# A nanobody against the arginine-rich face of a DUF3006 protein

An arginine projects from a loop of the target, a DUF3006 domain-containing protein from a Gemmatimonadota bacterium, and meets the side of a 117-residue nanobody. Nothing here has been tested at the bench: the structures and all effects on binding come from computation.

Target sequence: MKILREGDRGCALAPERGRVEIVYEYRTVELERPKATVSNVLVGVDTETGEVLAVPAQSTPKLKAAREAKKRR

Starting nanobody: QVQLVESGGGLVQSGDSLRLSCTASGRTFSTLDIGWYRQAPGKRRELVADIDSKGVTDYADSVKGRFTISRDNTKDTVYLQMNSLKPEDTAVYYCNALDLDNFQYYWGKGTQVTVSS

Predicted starting complex, target first:
Amino acid sequence: MKILREGDRGCALAPERGRVEIVYEYRTVELERPKATVSNVLVGVDTETGEVLAVPAQSTPKLKAAREAKKRR
Amino acid sequence: QVQLVESGGGLVQSGDSLRLSCTASGRTFSTLDIGWYRQAPGKRRELVADIDSKGVTDYADSVKGRFTISRDNTKDTVYLQMNSLKPEDTAVYYCNALDLDNFQYYWGKGTQVTVSS
Repeated sequence: MKILREGDRGCALAPERGRVEIVYEYRTVELERPKATVSNVLVGVDTETGEVLAVPAQSTPKLKAAREAKKRR
Repeated sequence: QVQLVESGGGLVQSGDSLRLSCTASGRTFSTLDIGWYRQAPGKRRELVADIDSKGVTDYADSVKGRFTISRDNTKDTVYLQMNSLKPEDTAVYYCNALDLDNFQYYWGKGTQVTVSS
């Protein structure tokens, strides 16, 4: 539905802090099982701590594709 | 949010068997990819076994043939059956879940397994 862009804002749940404001930024994401590094992923980060709190649905296909590529090696 | 609770650890002798359990709450269990990791003192945490939401399994070479991962979606639980235990299997065993809908990884607090000679 809505396409998110860098700089867009939203809310997410942060551990022990409850609902907090996030801003969408491009980050490098590191995956487990299998290990993979995926650059330029739009993610939601906590505006106070800078921690990644959200991976929006529009970004999950890129992460799934990277994971599947590593599994097939 | 997903919470994971491991159980079934303990002190056993070389050659014994032990079954670990990992029970999940907070999200739909059947869509989670689950893995067991272990960490011995002074060593890096290593992947031992995993099972995806379709039931496909994979194992570290060091445990193949001895360990079996399985899942029971009706009990929201993943098991690690550990047979023919060796002292080098001594570690804290951690359950890890990956939710593919939001690419979040969740960790349990761990359960100690100690294998004496």

That arginine is target R33. Numbering runs sequentially along each chain rather than following an antibody scheme, and swaps always refer to the binder.

At the outset, binder Y37, L47 and D50 lie against R33, while binder N96 and D33 make hydrogen bonds with it. D33 also forms a salt bridge to target R67, which binder L98 and L100 rest on. Binder F103 covers a patch formed by target L31, V55, T60, L63, K64 and R67. Each round is built on the best design so far, the template, and compared with it.

## Around the target's loop arginine

Round 1, D33Y/D50N/N96I/L98I, is expected to reduce affinity sharply. The variant has no reliable docked position, so any explanation rests on the old contacts. Y33 lacks the charge that paired with target R67, and I96 has no side-chain partner for the hydrogen bond to target R33.

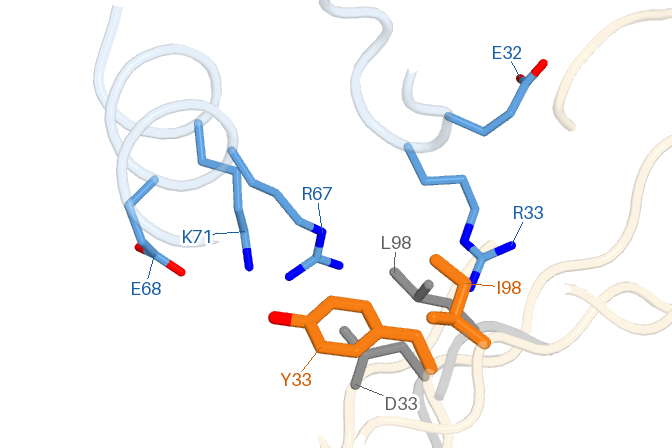
L98I and D33Y overlaid on the template's pose near target R33 and R67, with old side chains gray, new ones orange and target residues blue. Throughout, dashed lines are the polar contacts of just the one model drawn; only those that persist from model to model count as bonds in the text.

In round 2, D52W/N96E/N102F/Y105Q brings a large predicted loss, again without a dependable complex. Binder D52 and N102 were peripheral, whereas N96 bonded to target R33 and Y105 to the backbone of target E32. Glutamate might seem a natural partner for arginine, but its extra length may not fit here.

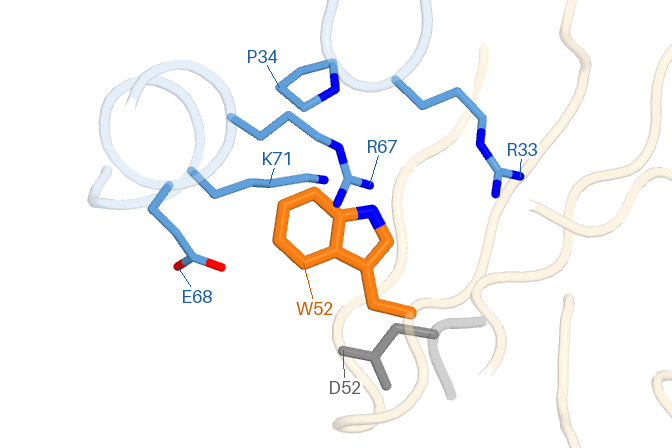
D52W, with target R33, R67, E68 and K71.

## The hydrophobic patch and the neighbouring helix

Round 3 introduces I34F/G35A/D52R/F103W, which is predicted to boost binding. Binder A35 now presses against target R33, which glycine only grazed. R52 forms a salt bridge with target E68 and lies along target R67 and R72, despite their like charge. W103 covers target L31, V55, L63 and K64, while F34 stays marginal.

Elsewhere, binder Y37 trades packing for a hydrogen bond to R33, D33 loses its backbone bond to that arginine, and L98 leaves R67. Closer packing and the new ion pair plausibly outweigh these losses, though no swap can take sole credit. This becomes the template.

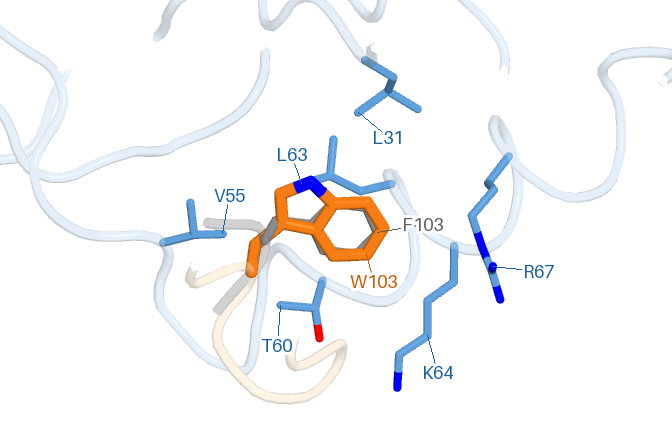
F103W beside target L31, V55, T60, L63, K64 and R67.

R52W/N96Y/L98Y/W103M, in round 4, is predicted to diminish binding greatly, and no credible pose emerges. Tryptophan at 52 cannot pair with target E68, and methionine offers the hydrophobic patch less surface than W103 did. The two tyrosines may also crowd target R33.

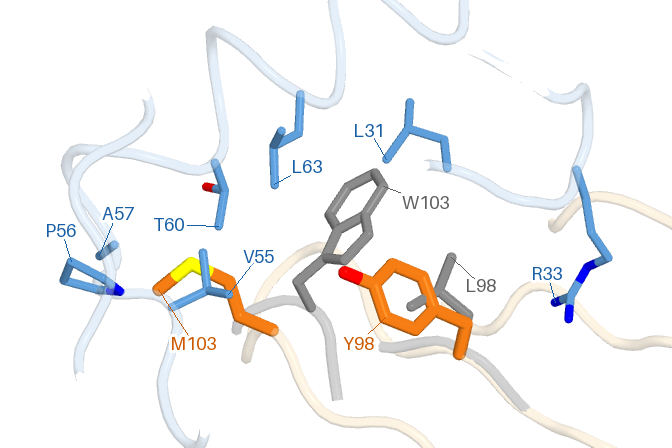
W103M and L98Y on the template's pose, near target L31, R33, V55 and L63.

Round 5 tries A35G/R52D/W103F/Y105F, for a heavy predicted loss and an uncertain placement. Three swaps restore starting residues, removing the methyl against target R33, the bridge to target E68 and the larger ring on the patch. Yet the starting design docks with those residues, so the reversions alone do not explain the missing pose.

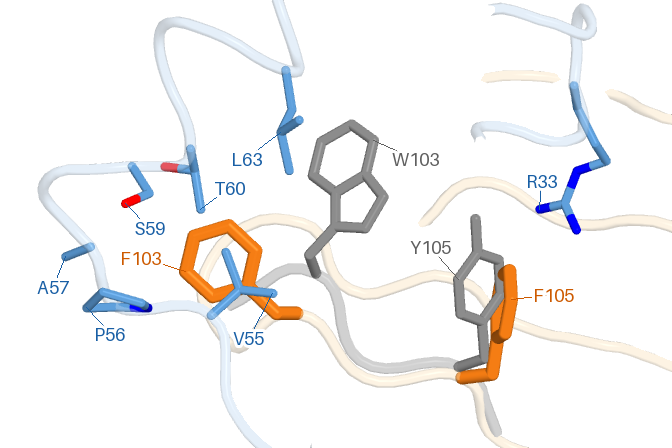
W103F and Y105F on the template's pose, near target R33, V55, T60 and L63.

## The charged contacts of CDR1 and CDR2

With D33L/D50Y/D101E/Y105F, round 6 is expected to reduce affinity severely. In the template, binder D33 pairs with target R67, and D50 both touches target R33 and pairs with target R72. Stripping both carboxylates from so positive a surface is a likely reason that the variant finds no settled position.

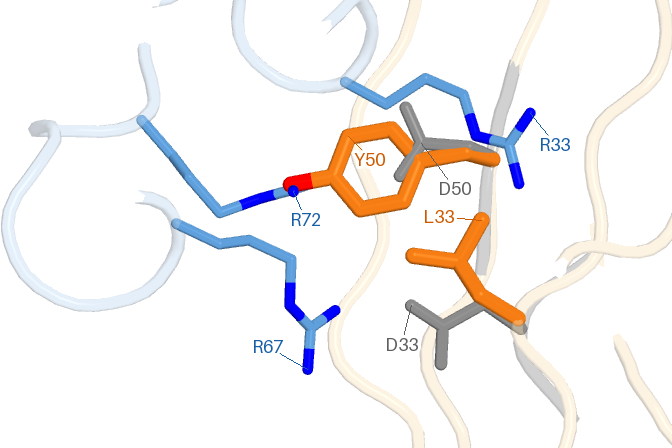
D50Y and D33L on the template's pose, with target R33, R67 and R72.

Round 7, D33N/D50L/R52L/N102S, also gives a large predicted loss with no trustworthy pose. Asparagine keeps roughly the shape of binder D33 but not its charge, and the leucines cannot form the bridges to target R72 and E68. Binder N102 had only brushed the target.

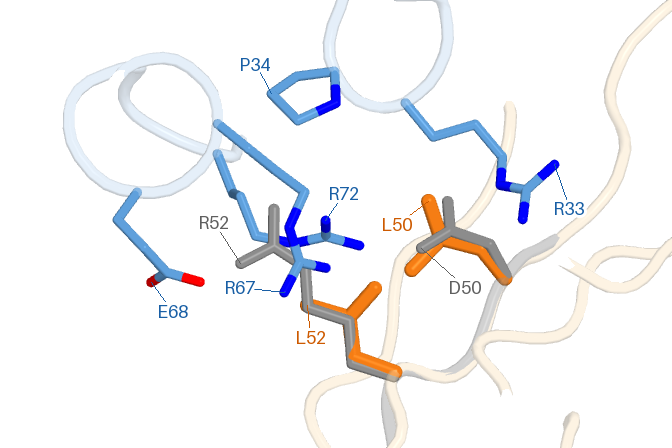
R52L and D50L on the template's pose, near target R33, R67, E68 and R72.

In round 8, F34L/R52N/L100E/D101Y is predicted to diminish binding. The complex remains defined and even adds contacts. Binder E100 pairs with target R67 and lies against target K64, Y101 rests on target A57, and both make backbone hydrogen bonds with target T60. Binder D50 gains a bridge to target K71, and D33 recovers its bond to target R33.

The short N52, however, merely grazes K71, giving up arginine's contacts with target E68, R67 and R72. That may be the deciding cost, and it shows that new polar contacts need not add up to a gain.

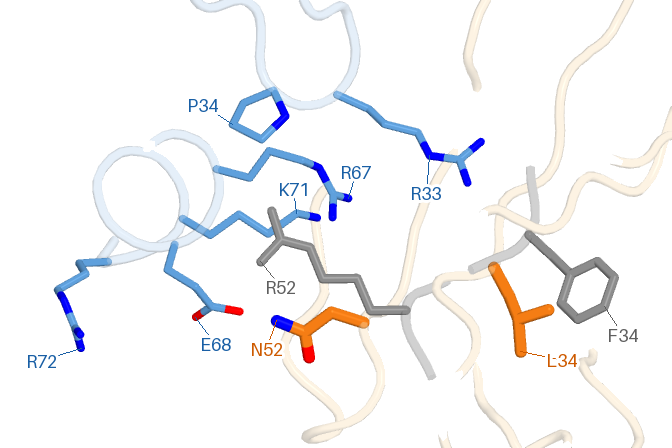
R52N and F34L, with target R33, R67, E68, K71 and R72.

A steep predicted loss follows R52D/N96F/L98Q/Y105H in round 9, with the binder's position unresolved. Aspartate at 52 puts a negative charge where target E68 had a positive partner, and the ring of F96 cannot reproduce asparagine's hydrogen bond to target R33.

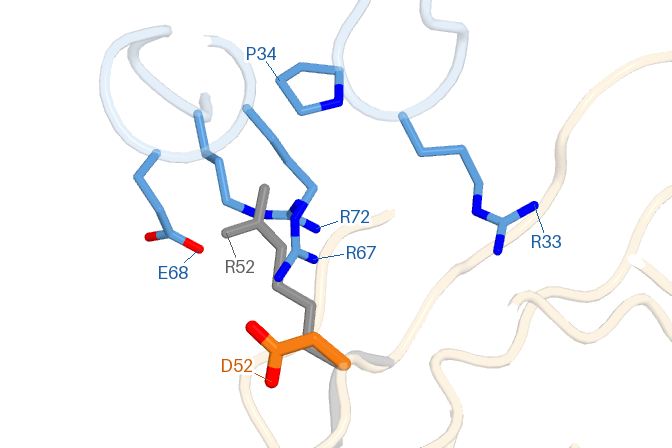
R52D on the template's pose, near target R67, E68 and R72.

Round 10 combines D50G/R52K/L100I/D101V and is expected to reduce affinity markedly. No firm pose results. Lysine preserves the charge of binder R52 but lacks its flat guanidinium group, which can stack against other arginines. Glycine meanwhile removes the side chain that met target R33 and R72, so lysine cannot be judged separately.

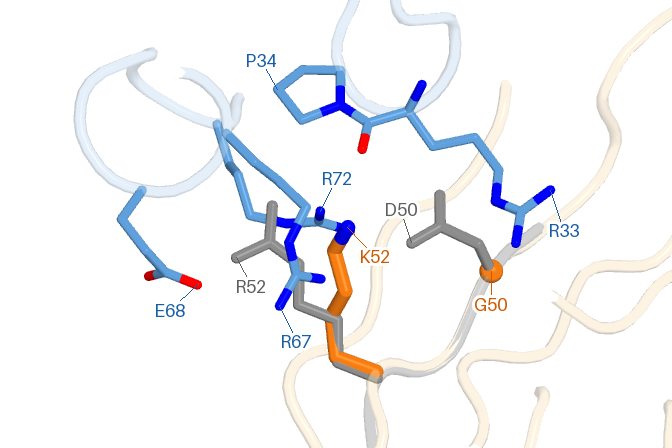
R52K and D50G on the template's pose, near target R33, R67, E68 and R72.

For round 11, D50G/V56Y/D58T/L100G is predicted to diminish binding drastically, leaving the docking uncertain. Binder R52 is retained, but the glycines erase D50's bridge to target R72 and L100's packing on target R67. Threonine also alters position 58, which lay against R72. Evidently R52 is not enough by itself.

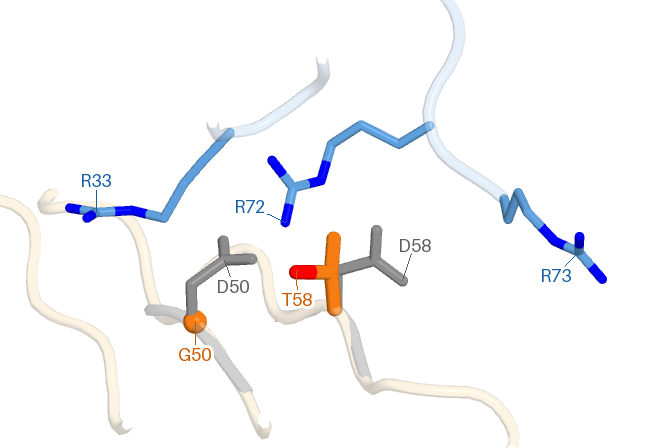
D58T and D50G on the template's pose, with target R33, R72 and R73.

Round 12, D50Y/R52L/T57A/L100F, is another large predicted loss, although this variant does dock. Binder Y50 lies on target R33 and P34, L52 on target R67 and K71, and F100 spreads across target L31, L63, K64 and R67. Binder D101 gains a backbone bond with target T60, while W103 slips off target K64 and A57 makes no lasting contact.

The bridges to target R72 and E68 are gone. The likely lesson is that extra nonpolar packing does not compensate for ion pairs on this part of the site.

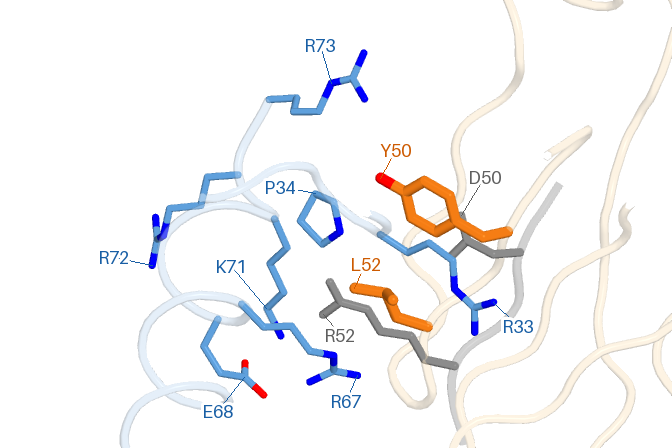
R52L and D50Y, with target R33, P34, R67, E68, K71 and R72.

## CDR3 across the target surface

In round 13, R52K/N96R/L100N/N102W is expected to reduce affinity substantially, and the binder cannot be placed reliably. Arginine at 96 would bring a long, positive side chain to target R33, where a small amide made a hydrogen bond. Asparagine at 100 also gives up leucine's nonpolar surface against target R67.

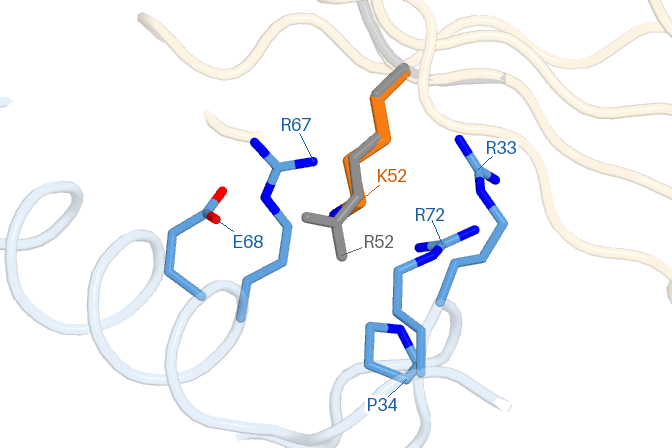
R52K on the template's pose, near target R67, E68 and R72.

Round 14 makes A35Y/D58N/L100N/W103R, a major predicted loss without a convincing complex. Tyrosine is probably too large for the space binder A35 fills beside target R33. Arginine at 103 would carry a charge onto target L31, V55 and L63, close to the already positive target K64.

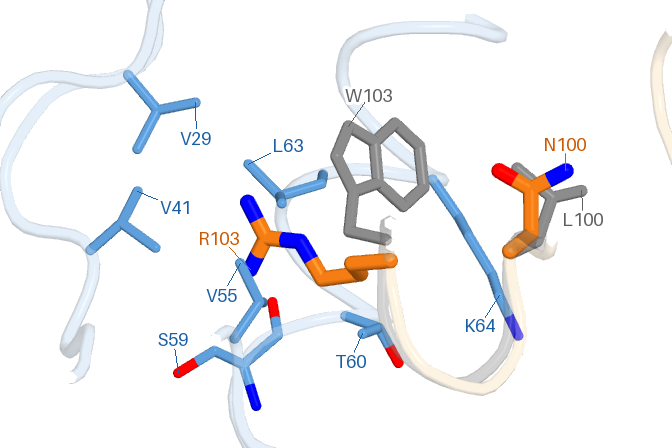
W103R and L100N on the template's pose, near target V55, T60, L63 and K64.

D33Y/V56E/L98Y/W103Y, in round 15, is predicted to diminish binding steeply and yields no secure pose. Position 103 stays aromatic, but with a smaller ring and a hydroxyl that may suit the hydrophobic patch poorly. The bridge from binder D33 to target R67 disappears too, and the two effects cannot be separated.

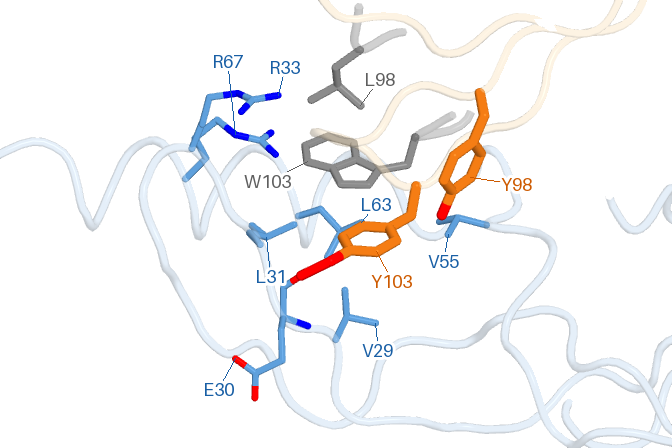
W103Y and L98Y, with target L31, R33, V55, L63 and R67.

Round 16 applies D33Y/D50L/D101L/Y105F and is expected to reduce affinity greatly, with no well-defined docking. Binder D101 and Y105 only skimmed the target. As in round 6, suspicion falls on losing the aspartates that paired with target R67 and R72.

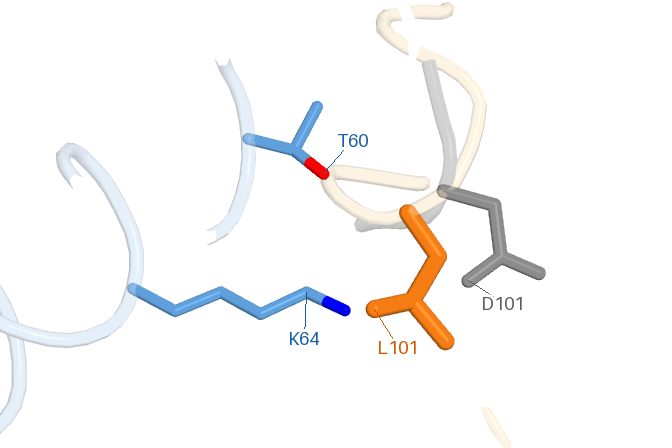
D101L on the template's pose, beside target T60 and K64.

## The rim by the target's C-terminus

Round 17, D58Y/D99N/Q104K/Y105H, is predicted to boost binding. Binder Y58 lies against target R72 as aspartate did, now with a ring that could support a cation–π interaction. The binder's own K64, in the framework, gains a hydrogen bond to the backbone of target R73.

Binder N99 and K104 make no persistent contact, and H105 only brushes target R33. The changes at the rim are a plausible source of the gain, but the contacts do not establish which swap matters. All four are carried forward.

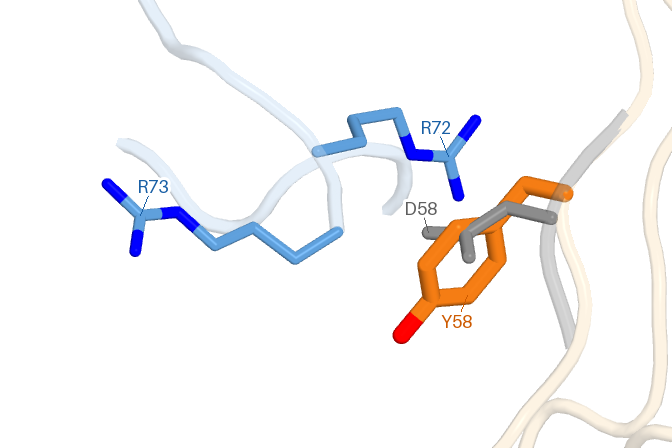
D58Y beside target R72 and R73.

## What this target wants

The best design overall comes from round 17 and carries I34F/G35A/D52R/D58Y/D99N/F103W/Q104K/Y105H. It has a confidently modelled interface and a large predicted gain over the start.

Final nanobody: QVQLVESGGGLVQSGDSLRLSCTASGRTFSTLDFAWYRQAPGKRRELVADIRSKGVTYYADSVKGRFTISRDNTKDTVYLQMNSLKPEDTAVYYCNALNLDNWKHYWGKGTQVTVSS

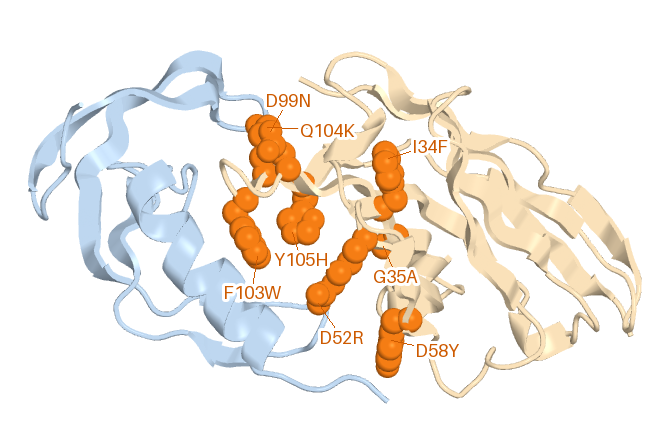
The whole final complex, with the target pale blue, the binder pale orange and side chains changed from the start as orange spheres.

The predictions favor a close-fitting surround for target R33: a small alanine at binder position 35, L47 and D50 for packing, and Y37 and N96 for hydrogen bonds. They also favor complementary charges, with binder D33 facing target R67, D50 facing target R72, and R52 reaching target E68.

On the hydrophobic patch around target L31, V55 and L63, the preferred residue is a broad tryptophan at binder position 103, with L100 alongside on target R67. At the rim, binder Y58 covers target R72, and the framework lysine bonds to the target's C-terminal backbone.

The changes to avoid are neutralizing binder D33 or D50, replacing N96 or R52, putting bulk at 35, and making 103 smaller or charged. Every variant with such a change shows a predicted loss, but the swaps always come in groups, so these preferences remain inferences about each position.